Biochemist: The target is a DUF1922 domain-containing protein from Archaea, perhaps one domain of a longer chain. Its sequence is: MARLKFKKKCNICKDEWVIVHPREYTICTKCHMKQIFSEEITAKKYEFLNISKRLYEQSRFLRNIRQAYLMYKNLTAKQISAFKDTVKKVKEGKDDSE
The starting design is an antibody Fv, a heavy chain (H:) paired with a light chain (L:), each numbered sequentially from its first residue: VH: QVQLQQSDAELVKPGASVKISCKASGYFSFMMVIHWVKQKPEQGLEWIGYIIFPGIESKYNEKFKGKATLTADKSSSTAYMQLNSLTSEDSAVYFCKMDLAAYWGQGTTLTVSS VL: DIVMTQSQKFMSTSLGNRVSVTCKASQNIKGPPAWFQQKPGQSPKTLIYSLIPLFSGVPDRFTGSGSGTDFTLTINNVQSEDLAEYFCQQVYTFPLTFGGGTKLEIK

Computed backbone of the complex, before any changes:
């Protein structure tokens, strides 16, 4: 883990403290989960996004990809590949990025 | 690289309603939080509230509850602010701005005149 | 509500000078304010946002400082394009509140 992280208040609720890198948008996991689960994902091409909420709670990167899909209704091949690789790492307990 | 384009100036009569749009274009790597701000001539800035994409949640300055209603259309990345029961005190320039970045809309001038 | 006060409504300076725009909060805020520049006839532009002191395209001569209730935007080596009104905003407690503004004139 790099020592570049700050402790800042969530920009959405202004209540929860969040540890972030510089230049990251400061959002707590609770607010982020509420946003990315505001809508069901039904497109067949994107069924791979329908994983357990626990996996999303454990990885900001996974949450960012789901957010990008909900915003644009599309993901690049790199985003899809990186998502699937990260899911494997989180399930194996190898990804602790938050 | 993100631009906010607002709807054109409005001239309306007292008691009417108006709906101002704010369309976001470009790529977002972060959650989109659109704030609305009022500026009267020779006066300061007042925060009205925000609306969030994709969840479409809003928060208001208490002073503007009942006056302003914030909505959005996710498919077009457009936020809206409706102002009701207009009076001359509502005559102002209204801006939208994005929370994460430096982007402000160009402003929409509202003139309420009988 | 947290009142943000910019006690100097108008300031005049000469090219190349250093100026300080002050902003005082009515109570301690949990971090530095945002700073905005509004040139005549234009919409505001963000100079400094919270813990991101400068955005891409903002000259290095703009610097934010201060803590608690007293905050300063410093403009070094003032240029003619710095003719504008400057606003602070606290972004930590709802409702978000702006200072009254400081108009900078260049002699």
């Amino acid at each position: 883990m790099a020592r570049l992280k700050f402790k800042k208040k969530c920009n959405i609720c202004k209540d929860e403290w969040v540890i972030v890198h510089p230049r990251e948008y400061t959002i707590c996991t609770k607010c982020h989960m509420k946003q990315i689960f505001s809508e069901e994902i039904t497109a067949k091409k994107y069924e791979f996004l329908n994983i357990s909420k626990r996996l999303y709670e454990q990885s900001r990167f996974l949450r960012n990809i789901r957010q990008a899909y909900l915003m644009y209704k599309n993901l690049t091949a790199k985003q899809i590949s990186a998502f699937k690789d990260t899911v494997k790492k989180v399930k194996e307990g190898k990804d602790d990025s938050e | 690289q993100v631009q906010l384009q607002q709807s054109d100036a409005e001239l309306v009569k007292p008691g009417a309603s108006v709906k101002i749009s704010c369309k976001a274009s470009g790529y977002f790597s972060f959650m989109m939080v659109i704030h609305w701000v009022k500026q009267k001539p020779e006066q300061g800035l007042e925060w009205i509230g925000y609306i969030i994409f994709p969840g479409i949640e809003s928060k208001y300055n208490e002073k503007f509850k009942g006056k302003a209603t914030l909505t959005a259309d996710k498919s077009s990345s457009t936020a809206y602010m409706q102002l009701n029961s207009l009076t001359s005190e509502d005559s102002a320039v209204y801006f939208c701005k994005m929370d994460l970045a430096a982007y402000w809309g160009q402003g929409t001038t509202l003139t309420v005149s009988s | 509500d947290i009142v943000m006060t910019q006690s100097q409504k108008f300031m005049s300076t000469s090219l190349g000078n250093r100026v300080s725009v002050t902003c005082k909060a009515s109570q301690n805020i949990k971090g530095p304010p945002a700073w905005f520049q509004q040139k005549p006839g234009q919409s505001p532009k963000t100079l400094i946002y919270s813990l991101i002191p400068l955005f891409s395209g903002v000259p290095d001569r703009f610097t934010g400082s201060g803590s608690g209730t007293d905050f300063t935007l410093t403009i070094n080596n003032v240029q003619s394009e710095d003719l504008a009104e400057y606003f602070c905003q606290q972004v930590y407690t709802f409702p978000l509140t702006f200072g009254g503004g400081t108009k900078l004139e260049i002699k």
How does it sit?

Structural biologist: Uncertainly. The modelling can't place it on the target with confidence, so its contacts are unknown. Everything we discuss, structures and binding effects alike, is computed; none of it is an experimental finding.

Biochemist: The first candidate changes H:Gly55 to Ser, in CDR-H2. The old residue has no reliable contacts. Is this binder improved?

Structural biologist: It appears not; predicted binding worsens, and the parent sequence stays. The serine has no dependable placement either, so contacts can't tell us why.

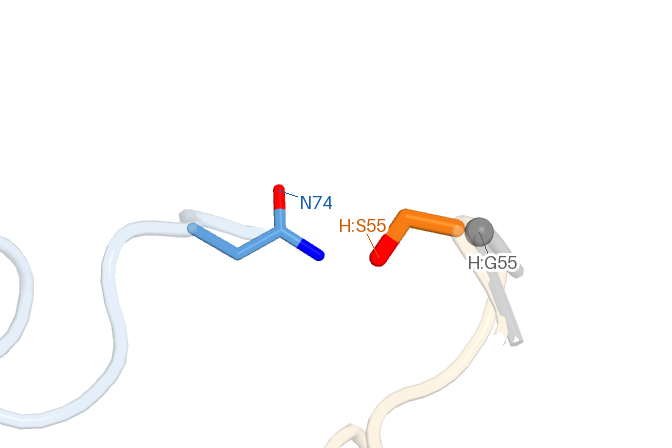
Close-up of H:Gly55 to Ser near target Asn74, with the old side chain gray, the new one orange and the target's residue blue. The close-ups each come from a single predicted structure, whose polar contacts are dashed; some don't hold up in repeat predictions, and the text doesn't count them.

Biochemist: The next candidate carries two changes: H:Phe30 to Lys in CDR-H1 and H:Phe53 to Trp in CDR-H2. Neither phenylalanine has a trustworthy contact. What do they do to the strength of the complex?

Structural biologist: Together they weaken it, by prediction, and the parent sequence is kept. The placement remains unsure, so I can't explain the loss or divide it between the two.

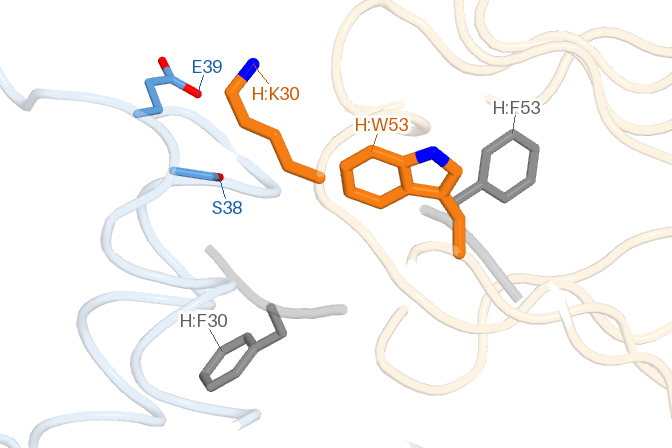
Close-up of H:Phe30 to Lys and H:Phe53 to Trp, with target Ser38 and Glu39.

Biochemist: Now H:Tyr50 to Lys, in CDR-H2, again with no settled contacts beforehand. Which way does complex formation go?

Structural biologist: It is predicted to be disfavoured, so the parent sequence stands. There is still no firm placement. One possible reason is charge: the target is rich in lysine, and another positive group may be unwelcome.

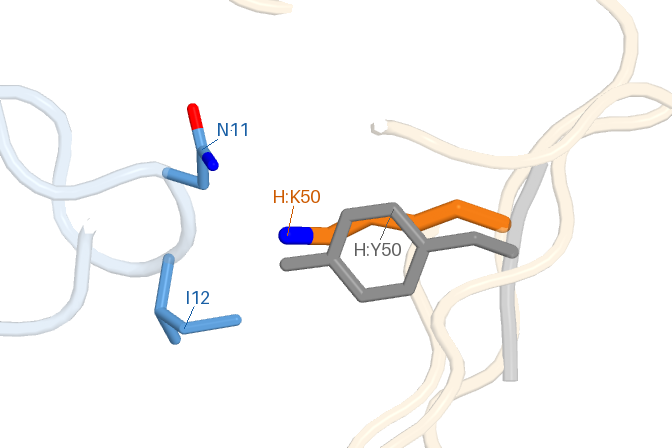
Close-up of H:Tyr50 to Lys, with target Asn11 and Ile12.

Biochemist: Suppose the parent sequence acquires L:Phe94 to Tyr, in CDR-L3. The phenylalanine's contacts are unknown. Which direction would binding move?

Structural biologist: Upward, most likely, and this candidate becomes the parent sequence. The complex now has a confident modelled placement. The tyrosine side chain hydrogen-bonds to the backbone of target Asn11 and Ile12 and packs against Ile12 and Lys14. Its hydroxyl, which phenylalanine lacks, probably matters here.

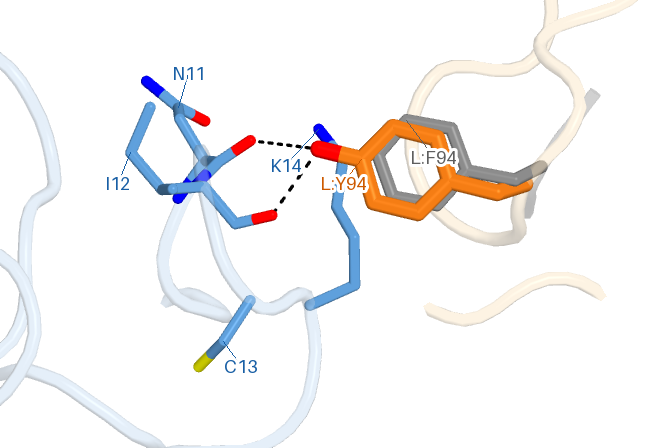
Close-up of L:Phe94 to Tyr, with target Asn11, Ile12, Cys13 and Lys14.

Biochemist: With contacts to go on, take H:Val33 in CDR-H1, which only grazes target Ile12 and Tyr25. Can changing it to Phe be regarded as beneficial?

Structural biologist: No, the prediction is strongly detrimental, and the parent sequence is unchanged. The confident placement disappears. Phenylalanine is much bulkier than valine, so crowding is a plausible cause.

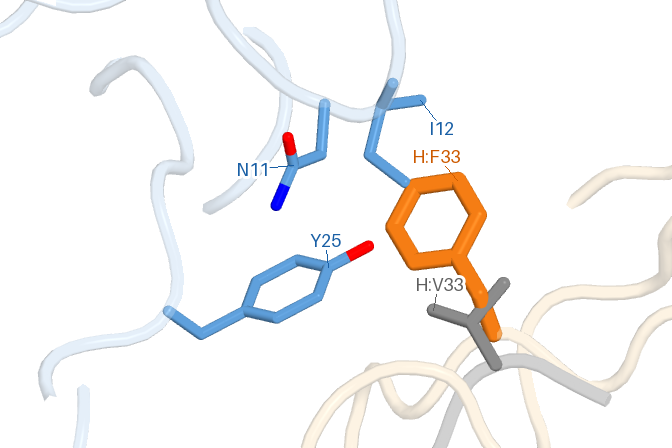
Close-up of H:Val33 to Phe, with target Asn11, Ile12 and Tyr25.

Biochemist: The next candidate pairs H:Met31 to Pro in CDR-H1 with H:Leu100 to Gly in CDR-H3. The methionine packs against target Tyr25, Ile27, Gln35 and Gln67; the leucine packs against Tyr25. Is the binder improved?

Structural biologist: It appears so, by prediction, and both changes are carried forward. H:Pro31 touches Ile27, His32 and Gln67, while H:Gly100 just brushes Tyr25. H:Val33 gains packing on Ile12, but L:Tyr94 loses its bond to Asn11. Contacts are both won and lost, so they don't clearly explain the gain, and neither change can claim it alone.

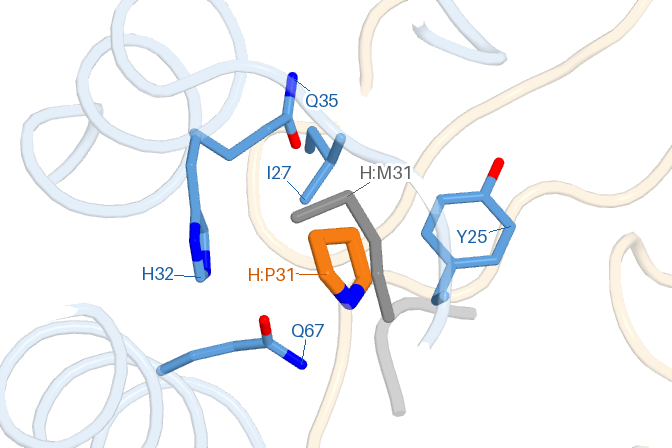
Close-up of H:Met31 to Pro, with target Tyr25, Ile27, His32, Gln35 and Gln67.

Biochemist: H:Phe28, also in CDR-H1, makes a backbone hydrogen bond to target Tyr72. What does changing it to Leu do to the strength of the complex?

Structural biologist: It strengthens it greatly, according to the prediction, and gives us a new parent sequence. Oddly, H:Leu28 has no steady contact, and H:Tyr27 loses its contacts with Tyr72 and Gln79. Meanwhile H:Phe30 shifts from Tyr25 to Gln67 and Met71, and H:Pro31 gains Tyr25. Perhaps the smaller side chain lets the loop settle differently, but the contacts don't fully account for so large a gain.

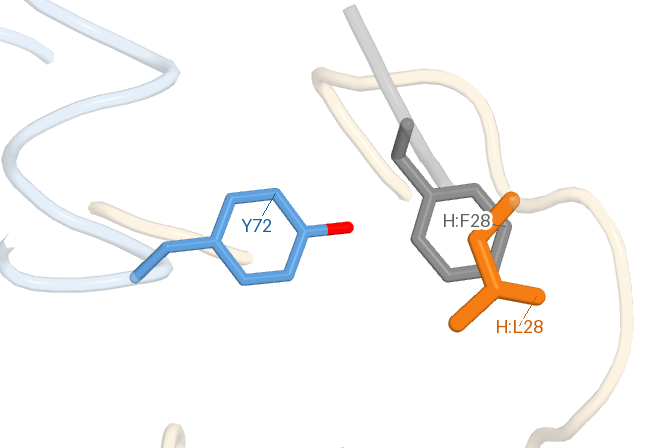
Close-up of H:Phe28 to Leu, with target Tyr72.

Biochemist: Next, H:Pro31 to Gly together with L:Tyr94 to Arg. The proline packs against target Tyr25 and Ile27; the tyrosine bonds to the backbone of Ile12 and packs on Ile12 and Lys14. What is the effect on complex formation?

Structural biologist: It is predicted to be heavily disfavoured, and the parent sequence remains. Neither new residue has a confident placement. Arginine would bring positive charge towards Lys14, a likely source of repulsion, though the glycine may share the blame.

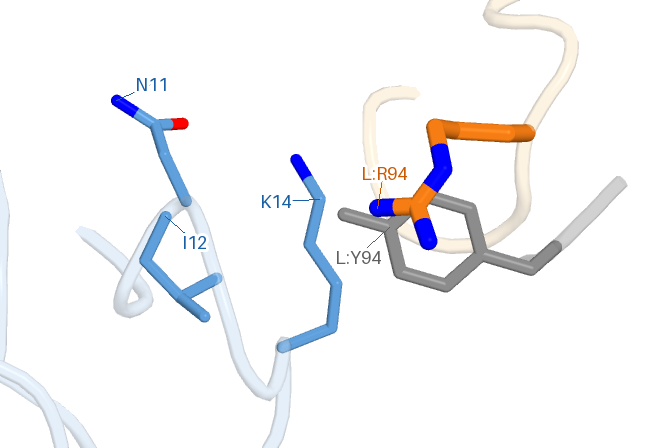
Close-up of L:Tyr94 to Arg, with target Asn11, Ile12 and Lys14.

Biochemist: And if the parent sequence acquires H:Pro31 to Val and H:Tyr50 to Ile? The proline still touches Tyr25 and Ile27, and the tyrosine lightly meets Ile12.

Structural biologist: Downward, most likely, and by a large margin; the parent sequence holds. H:Val31 packs on Gln35 instead, and H:Ile50 finds no steady partner. H:Val33 also leaves Tyr25, and H:Glu57 leaves Lys34. Losing the aromatic Tyr25 surface may be part of the cost, but the two changes can't be separated.

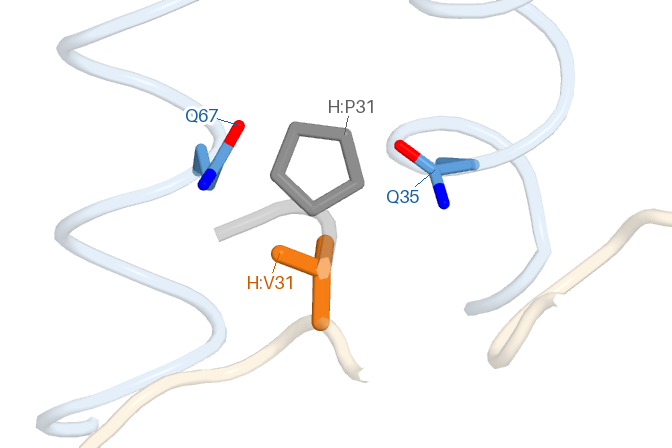
Close-up of H:Pro31 to Val, with target Gln35 and Gln67.

Biochemist: The next candidate has H:Pro54 to Leu in CDR-H2 and L:Val91 to Asn in CDR-L3. The proline packs on target Gln67, Leu70 and Met71; the valine's backbone hydrogen-bonds to Lys14. Are they beneficial for engagement?

Structural biologist: Yes, the pair is predicted to be beneficial, and it enters the parent sequence. H:Leu54 keeps its three partners and adds Gln35, while L:Asn91 keeps the same backbone bond. The whole placement shifts: H:Phe30 returns to Tyr25, and both H:Tyr27 and H:Leu28 engage Tyr72. The leucine's extra greasy reach probably helps, though the asparagine's share is unknown.

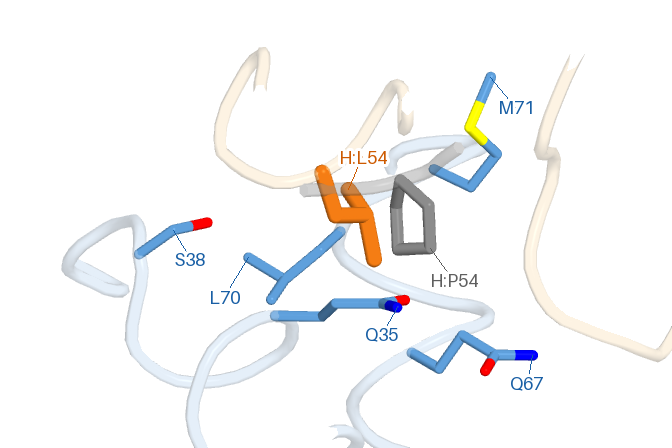
Close-up of H:Pro54 to Leu, with target Gln35, Ser38, Gln67, Leu70 and Met71.

Biochemist: H:Gly55 now makes a backbone hydrogen bond to target Ser38. Is the binder improved by Asn there?

Structural biologist: It appears not; predicted binding hardly changes, and the parent sequence stays. H:Asn55 packs on Gln35, and the backbone bond to Ser38 passes to H:Leu54. Keeping that link may be why little is lost.

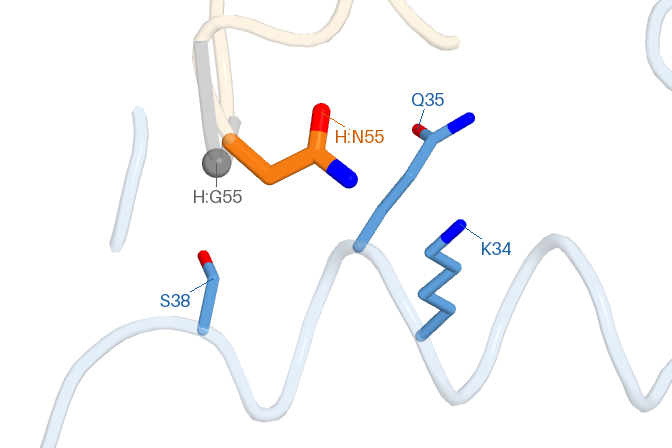
Close-up of H:Gly55 to Asn, with target Lys34, Gln35 and Ser38.

Biochemist: Then H:Met32 to Phe in CDR-H1 with H:Tyr50 to Trp. The methionine packs on target Met71, and the tyrosine barely reaches Ile12. What happens to the strength of the complex?

Structural biologist: Nothing notable is predicted, so the parent sequence is retained. H:Phe32 touches Met71 and Tyr72, and H:Trp50 packs on Ile12, but L:Tyr94 gives up its own packing there. The larger rings' gains may simply be offset.

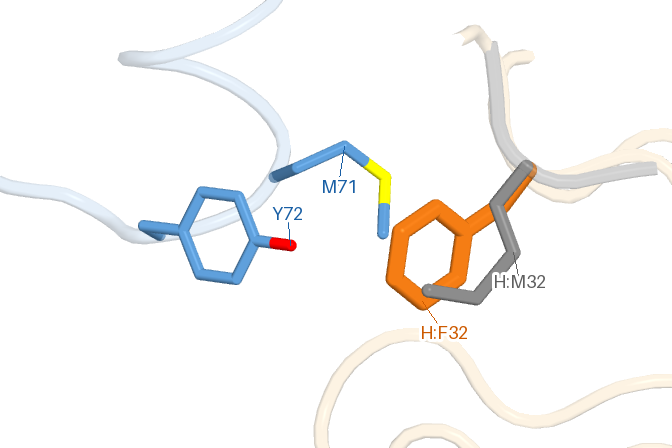
Close-up of H:Met32 to Phe, with target Met71 and Tyr72.

Biochemist: Consider H:Pro31 to Met plus H:Asp99 to Glu in CDR-H3. The proline packs on target Tyr25 and Gln67; the aspartate hydrogen-bonds to Tyr25 and packs on it. How does complex formation fare?

Structural biologist: It is predicted to be strongly disfavoured, and the parent sequence is untouched. H:Met31 keeps Tyr25 but loses Gln67. H:Glu99 abandons Tyr25 for Asn11, and H:Tyr27 drops Tyr72. Glutamate's extra length probably costs the Tyr25 bond, although the methionine may contribute to the loss.

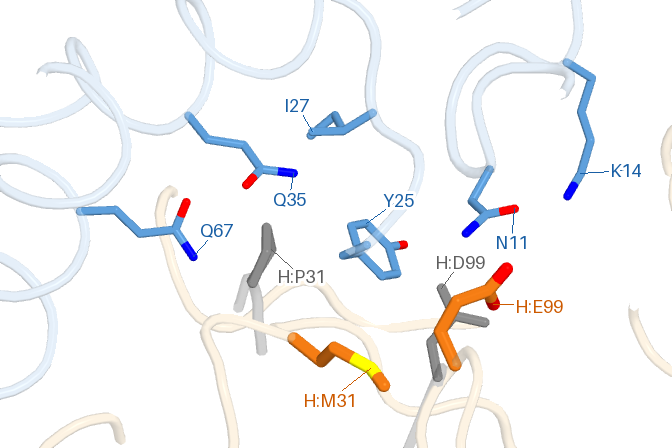
Close-up of H:Pro31 to Met and H:Asp99 to Glu, with target Asn11, Lys14, Tyr25, Ile27, Gln35 and Gln67.

Biochemist: Say the parent sequence acquires H:Pro31 to Ala and L:Ile52 to Asn, the latter in CDR-L2. The proline touches Tyr25 and Gln67; the isoleucine has no steady contact. Where does binding go?

Structural biologist: Downward, most likely, so neither is adopted. H:Ala31 keeps Tyr25 but not Gln67, plausibly because it is smaller. L:Asn52 merely skims Pro22. The pairing leaves the cause open.

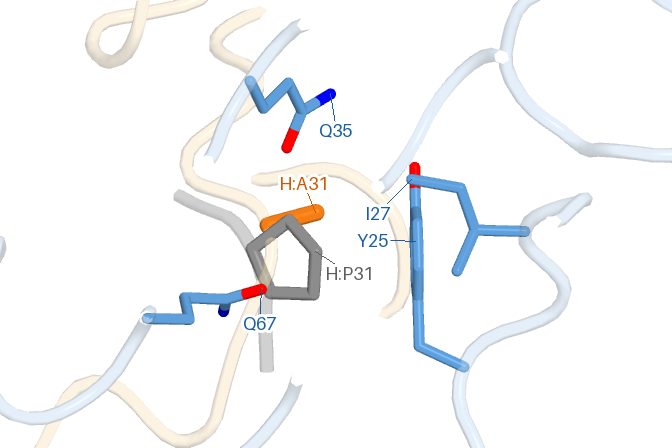
Close-up of H:Pro31 to Ala, with target Tyr25, Ile27, Gln35 and Gln67.

Biochemist: L:Tyr92, in CDR-L3, has only a faint contact with target Lys14. Is changing it to Asn beneficial?

Structural biologist: No, it is predicted to be inconsequential, and the parent sequence stays. The asparagine touches Lys14 just as faintly, so little seems to be at stake.

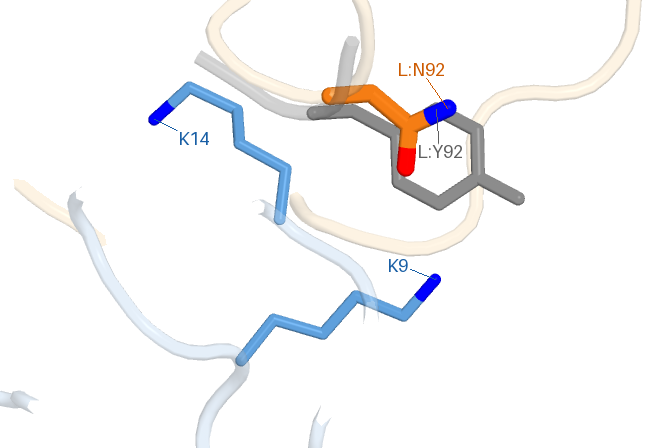
Close-up of L:Tyr92 to Asn, with target Lys9 and Lys14.

Biochemist: Which design comes out best, then?

Structural biologist: The one that gained H:Leu54 and L:Asn91, on top of L:Tyr94, H:Pro31, H:Gly100 and H:Leu28. It is predicted to be far better than the start, with a confident interface. Its sequence is: VH: QVQLQQSDAELVKPGASVKISCKASGYLSFPMVIHWVKQKPEQGLEWIGYIIFLGIESKYNEKFKGKATLTADKSSSTAYMQLNSLTSEDSAVYFCKMDGAAYWGQGTTLTVSS VL: DIVMTQSQKFMSTSLGNRVSVTCKASQNIKGPPAWFQQKPGQSPKTLIYSLIPLFSGVPDRFTGSGSGTDFTLTINNVQSEDLAEYFCQQNYTYPLTFGGGTKLEIK

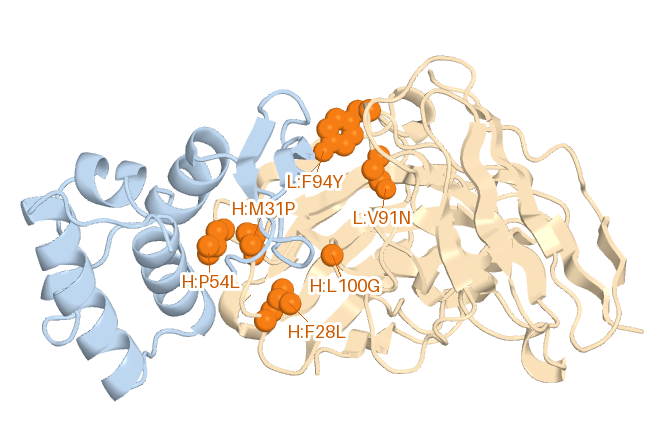
The whole final complex, with the target pale blue, the binder pale orange and the side chains that differ from the start shown as orange spheres.

Biochemist: So what does this target want from a binder?

Structural biologist: The predictions favor a compact, mostly nonpolar heavy-chain surface against Tyr25, Gln35, Gln67, Leu70 and Met71. Proline suits position 31: Gly, Val, Met and Ala all came with losses there, though always beside a second change. Leucine is clearly favored over phenylalanine at 28 and looks good at 54, while 33 should stay small.

Biochemist: And the polar contacts?

Structural biologist: Keep L:Tyr94, whose side chain both bonds to the Asn11 and Ile12 backbone and packs beside Lys14; arginine there belonged to a failing pair. Keep H:Asp99 for Tyr25, since glutamate appeared in another. H:Glu57 and H:Lys74 form modelled salt bridges with Lys34 and Glu39, but neither was varied. At H:50, avoid lysine; tryptophan seems tolerated. Above all, the predictions advise against bulk at H:33 and against added positive charge near the target's lysines.